Designing a nanobody against an octopus F5/8 type C domain

The target is an F5/8 type C domain-containing protein from Octopus, possibly just one domain of it: MCSLIQDKTRVRVSSVLNRDVKQFGKSGLFDCRDDTCWNSSEGTPQWILVDLGIQAEIKEIAISFQGGFAGKDCWIETSSSVNSNELKYLCKFYPEDNSTLQIFPLKESPTAQLIKIVFHTSTDFYGRIIVYKLDIIGVDLTEK

The starting binder is a nanobody of 112 residues: EVQLVESGGGLVQAGGSLRLSCVASGITSISKNMAWYRQPPGNERDWVATIFGESLNYADSVKGRFTVSRDNAKNTLYLQMNSLEPEDTATYYCWDLNRRIWGQGTLVTVSS

The site consists mostly of target loops, including D35 to C37, Q66 to F69 and D97 to S99, together with helical Q23 and F24 and Y132 on a strand. Residues are numbered sequentially along each chain, with no antibody numbering scheme. All structures here are computed, and every effect on binding is estimated from those models rather than measured.

At the start, the binder's framework Y37 hydrogen-bonds to target Q66 and S99, and its W47 lies against target G67, G68 and D97. CDR2 meets the region around target F69 and R128, while CDR3 reaches target Q23, D35, Q66 and Y132. Every substitution is made in the binder, and each variant is compared with the parent sequence, meaning the best design up to that point.

1. What does N57D do in CDR2? It is predicted to destabilize the complex greatly. The binder's N57 rests against target G68, whereas the aspartate variant cannot be placed on the target with confidence. The side chains are nearly the same size, so charge is the likely problem, perhaps because target D124 is nearby. N57 stays.

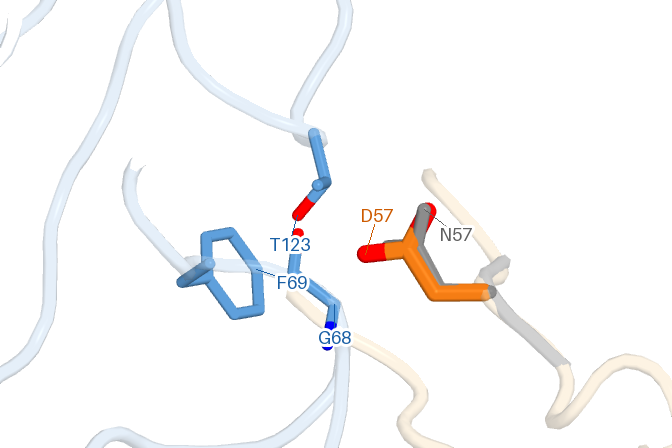
N57D overlaid on the earlier pose near target G68, F69 and T123, with the old side chain gray, the new one orange and target residues blue. These views use one predicted model apiece and draw its polar contacts as dashes; the description keeps to bonds found in a majority of the models.

2. How does L97D fare in CDR3? The predicted loss is large. The binder's L97 sits against target Q66, and with aspartate there the model finds no reliable arrangement. The surroundings include target I130 and Y132, and taking a carboxylate out of water into such company is probably costly. Leucine is kept.

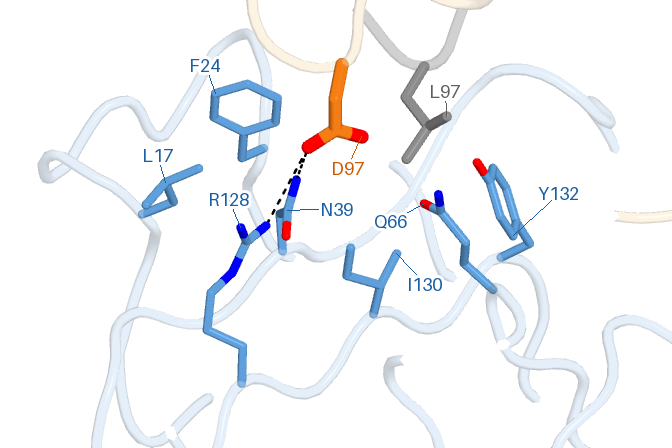
L97D, shown with target residues including Q66, I130 and Y132.

3. And R100Y, further along the same loop? Its predicted effect is strongly negative. The binder's R100 hydrogen-bonds to the backbone of target Q23 and D35 and lies along D35 and T36; the tyrosine variant has no dependable binding mode. A rigid, neutral ring is presumably a poor match for backbone carbonyls and an acidic side chain. The parent sequence is unchanged.

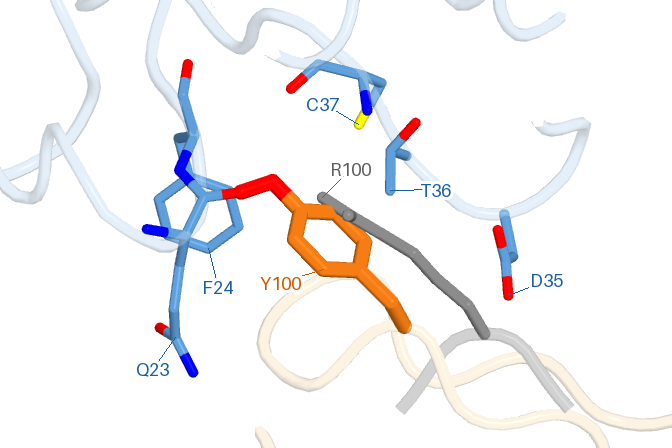
R100Y beside target Q23, D35 and T36.

4. What follows from N98G, also in CDR3? A predicted loss. The binder's N98 hydrogen-bonds to target Q23 through its own backbone, which glycine could do in principle, yet the variant's placement is uncertain. The contact alone does not explain this, though glycine may leave the loop too flexible. It is not adopted.

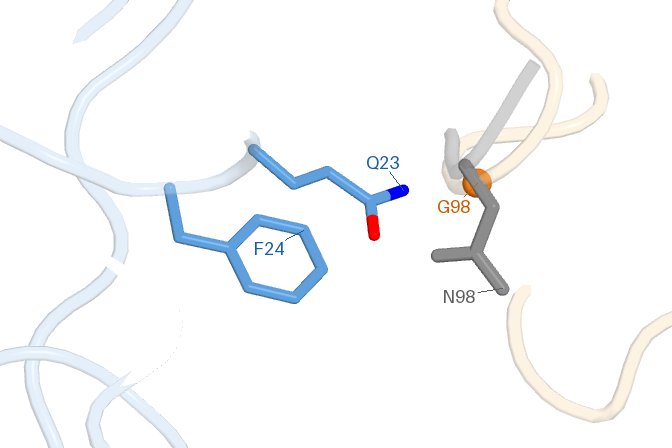
N98G near target Q23 and F24.

5. What happens with N33L in CDR1? It is predicted to stabilize the complex greatly. The binder's N33 has no consistent partner, but leucine reaches the ring of target F69. The neighbors also adjust: binder L97 adds contacts with target C37, I130 and Y132, while binder F52 gives up I130. Replacing an amide with a hydrocarbon seems to let this nonpolar region fit together better. This variant becomes the parent sequence.

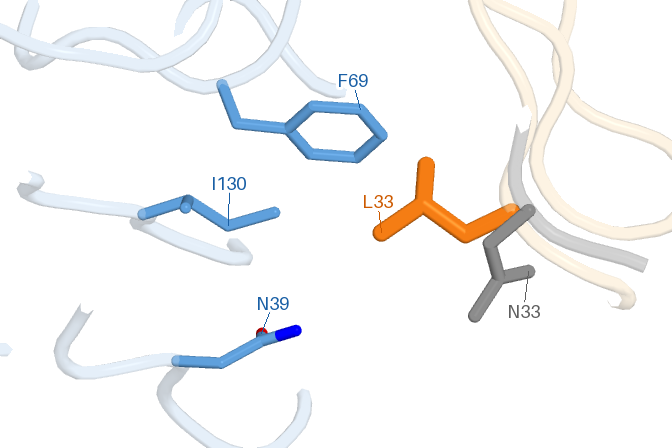
N33L with target N39, F69 and I130.

6. Where does F52Q in CDR2 take us? To a large predicted loss. The binder's F52 touches target L17, F69 and R128, and glutamine keeps only the last two. The hydrogen bond from binder S55 to target R128 also disappears. The broad ring probably both covers L17 and helps position the arginine. Phenylalanine remains.

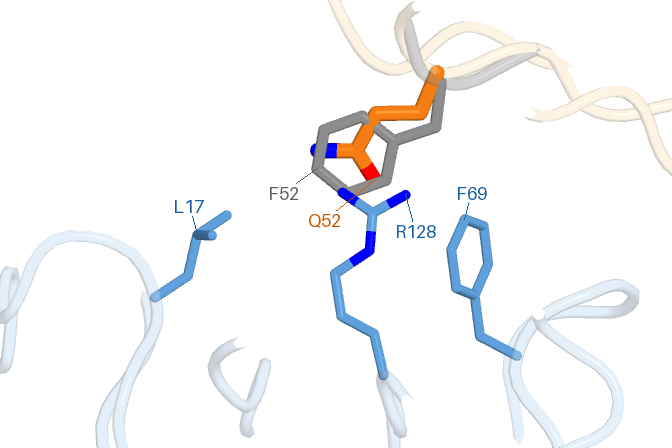
F52Q among target L17, F69 and R128.

7. What about N57H, back in CDR2? The predicted effect is positive. Histidine keeps asparagine's contact with target G68, extends to F69 and D124, and hydrogen-bonds to D124. Its ring offers a flat surface and a hydrogen-bond donor, which plausibly suits an aromatic and an acidic neighbor at once; aspartate offered neither. Although binder L33 no longer touches target F69, H57 joins the parent sequence.

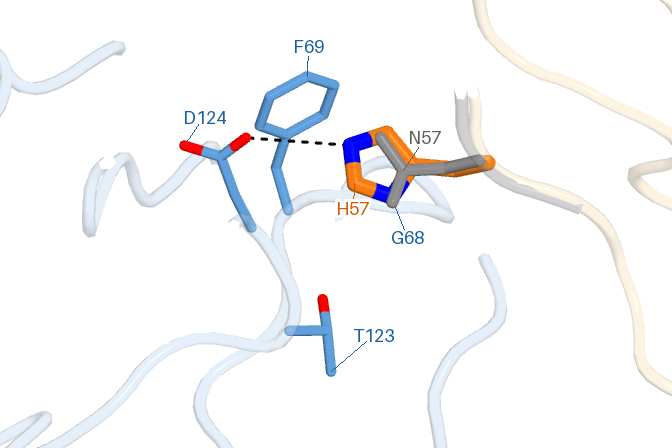
N57H next to target G68, F69, T123 and D124.

8. Does R100K in CDR3 make a difference? The predicted effect is essentially neutral. Lysine still lies along target D35 and T36, though it lacks arginine's hydrogen bonds to the backbone of Q23 and D35. Those bonds therefore look dispensable as long as a long, positively charged side chain remains. The parent sequence keeps R100 at this step.

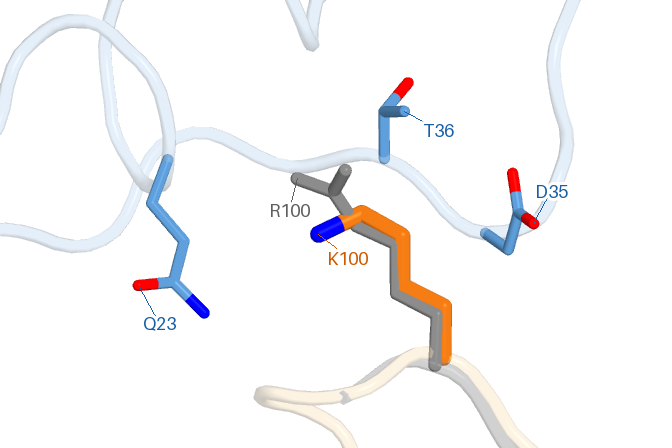
R100K alongside target Q23, D35 and T36.

9. What comes of N98F+R100K, a pair in CDR3? A predicted gain. The binder's F98 preserves its backbone hydrogen bond to target Q23 and adds nonpolar contacts with L17 and F24. Binder K100 stays on target D35 and T36 and here bonds to the D35 backbone, though not to Q23. Since R100K alone was neutral in the same parent sequence, the phenylalanine is the likelier source of the gain. Both substitutions are carried forward.

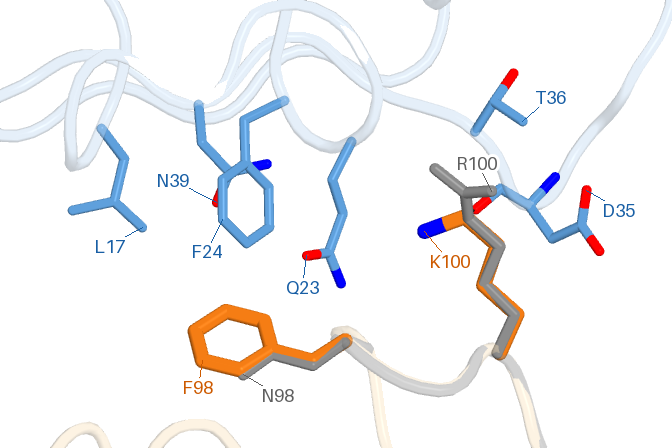
N98F+R100K with target L17, Q23, F24, D35 and T36.

10. How is K100H received in CDR3? It is predicted to destabilize the complex severely. In place of the lysine's hold on target D35 and T36, there is no trustworthy pose at all. Histidine is shorter and mostly uncharged at neutral pH, so it probably supplies neither the reach nor the charge. K100 is retained.

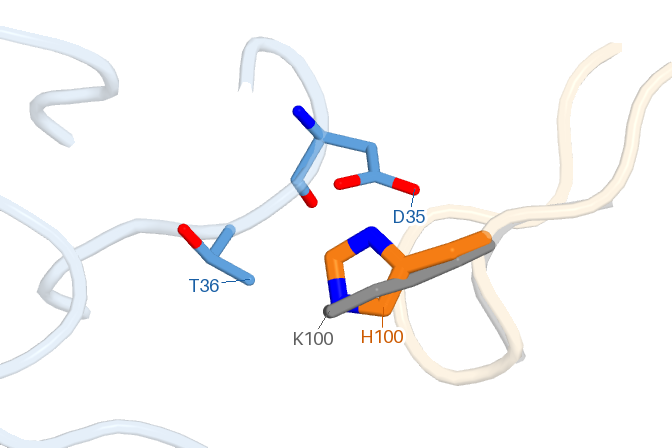
K100H superimposed on the earlier pose at target D35 and T36.

11. What does T50S change in CDR2? The predicted stability is about the same. Serine keeps both of threonine's hydrogen bonds, to target Q66 and the G67 backbone, but loses the contact with F69. Binder L97 meanwhile trades target Y132 for I130. The hydroxyl appears to matter more than the methyl group. With nothing gained, T50 stays.

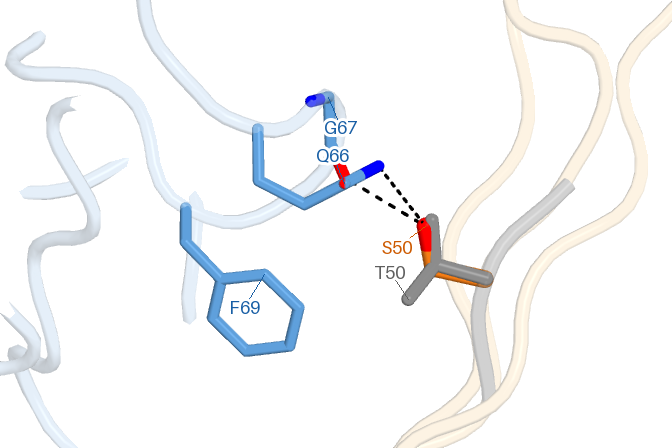
T50S beside target Q66, G67 and F69.

12. Suppose we make H57N, restoring the original CDR2 residue? The predicted loss is large. The binder's H57 touches target G68 and F69 and bonds to D124, and without it the complex is no longer modelled confidently. This supports the value of histidine, although the contacts do not explain so steep a fall, given that earlier designs docked with N57. The parent sequence keeps H57.

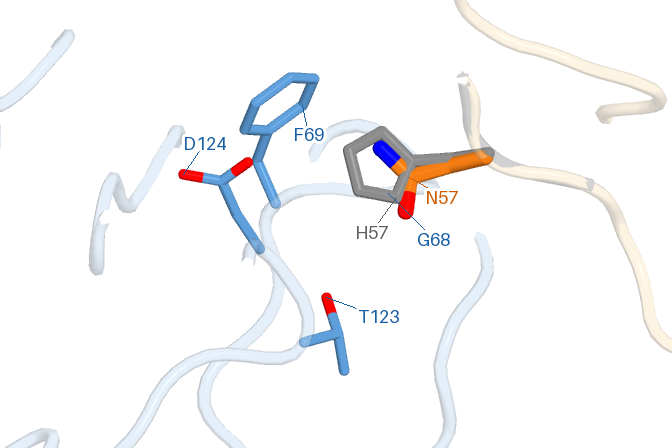
H57N placed on the earlier pose near target G68, F69 and D124.

13. What is the result of K100Y in the present CDR3? Its predicted effect is strongly negative. The binder's K100 bonds to the backbone of target D35 and runs past T36, while tyrosine again yields no credible placement. The same result in two backgrounds suggests a mismatch with this part of the target itself. Lysine stays.

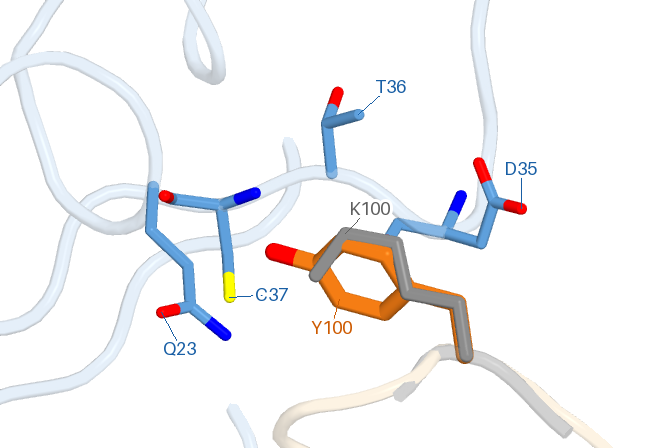
K100Y overlaid on the earlier pose with target Q23, D35, T36 and C37.

14. How does W95M play out at the base of CDR3? It brings a large predicted loss. The binder's W95 rests on target D35 and hydrogen-bonds to Y132, whereas methionine makes no lasting contact. Binder L97 also loses target C37 and Y132, and binder Y37 no longer sits snugly against target S99. The rigid indole probably supports its neighbors as well as donating a hydrogen bond. Tryptophan is kept.

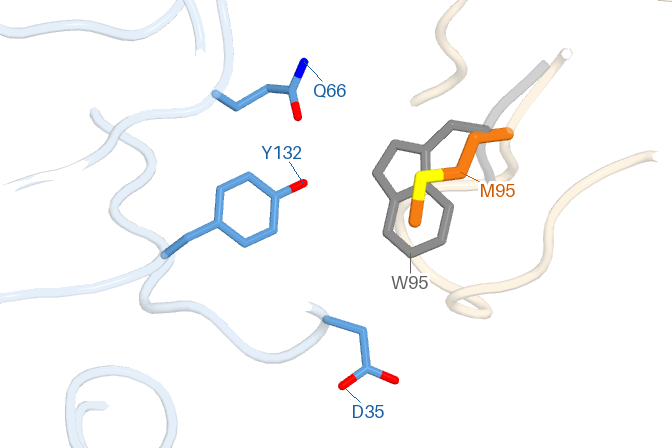
W95M with target D35, Q66 and Y132.

15. And F98W, in the middle of CDR3? The predicted effect is negligible. Tryptophan covers the same target residues as phenylalanine, L17 and F24, and keeps the backbone bond to Q23. Binder L97 picks up target I130, while binder K100 lets go of T36. The patch seems to accept a larger ring without rewarding it, and F98 remains.

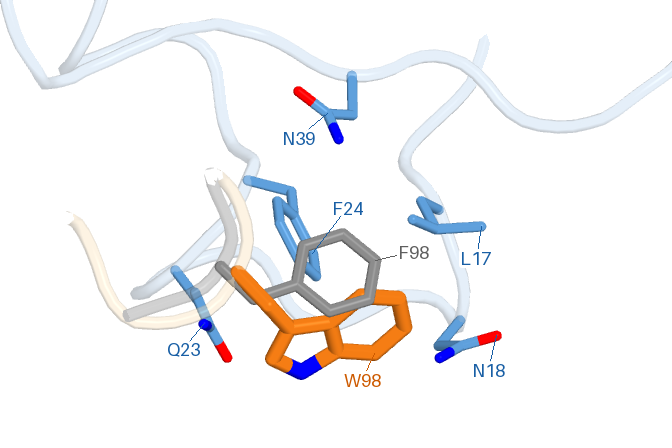
F98W near target L17, Q23 and F24.

16. What do we get from T50N+H57Q, both in CDR2? The pair is predicted to destabilize the complex greatly. The binder shifts position: N50 has none of threonine's contacts with target Q66, G67 and F69, and Q57 leaves G68, F69 and D124 to bond with the backbone of target G28. Binder W47 loses target N98, binder F52 loses L17, and binder S55 loses R128. The amides apparently cannot hold the original arrangement, but the blame cannot be divided between them. Neither is adopted.

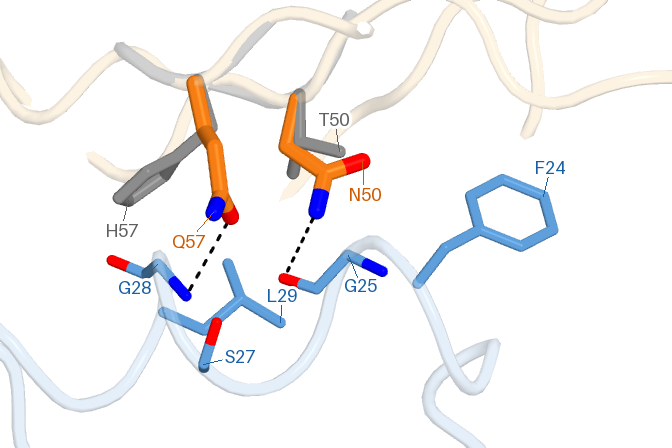
T50N+H57Q with the old binder superimposed on the new pose, near target F24, S27, G28 and L29.

17. What of F52D+F98Y, one each in CDR2 and CDR3? The predicted effect is negative. Binder D52 keeps target F69 and forms a salt bridge with R128, while binder Y98 keeps F24 and the backbone bond to Q23. However, both lose target L17, and binder S55 loses its bond to R128. Uncovering L17 may outweigh the salt bridge and a new contact between binder L97 and target I130, though neither substitution is tested alone. The parent sequence stands.

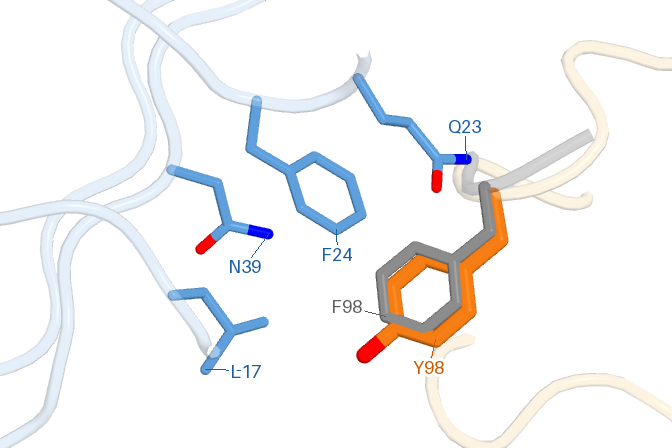
F98Y with target L17, Q23, F24 and N39.

The best design is N33L+N57H+N98F+R100K, a large predicted gain over the start, with a confidently modelled interface: EVQLVESGGGLVQAGGSLRLSCVASGITSISKLMAWYRQPPGNERDWVATIFGESLHYADSVKGRFTVSRDNAKNTLYLQMNSLEPEDTATYYCWDLFRKIWGQGTLVTVSS

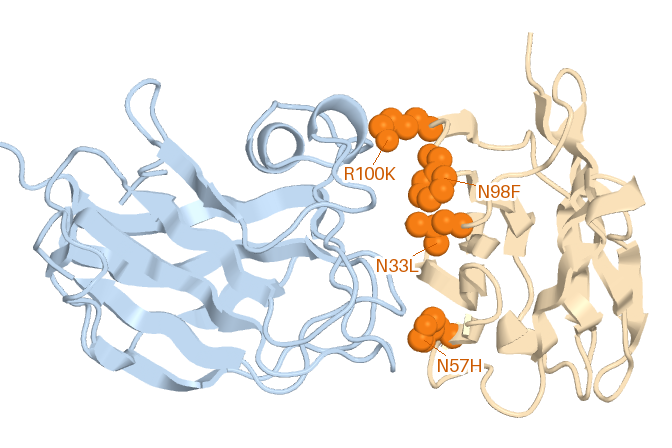
The whole final complex, with the target pale blue, the binder pale orange and the side chains that differ from the start as orange spheres.

What, then, does this target want? The predictions favor nonpolar cover for its L17, F24 and F69: phenylalanine at binder position 52, and phenylalanine or tryptophan at 98. They favor leucine at binder 97, against target C37, Q66 and Y132, and at 33, where the benefit may be indirect because the final model shows no steady contact there.

Around that core, the favored polar partners are specific: a small hydroxyl side chain at binder 50 for target Q66 and G67, histidine at 57 for D124, tryptophan at 95 for Y132, and lysine or arginine at 100 beside D35. Binder Y37, W47 and S55 also contribute contacts but were never varied. The predictions argue against aspartate at 57 or 97, glycine at 98, methionine at 95, tyrosine or histidine at 100, and giving up the ring at 52 or 57.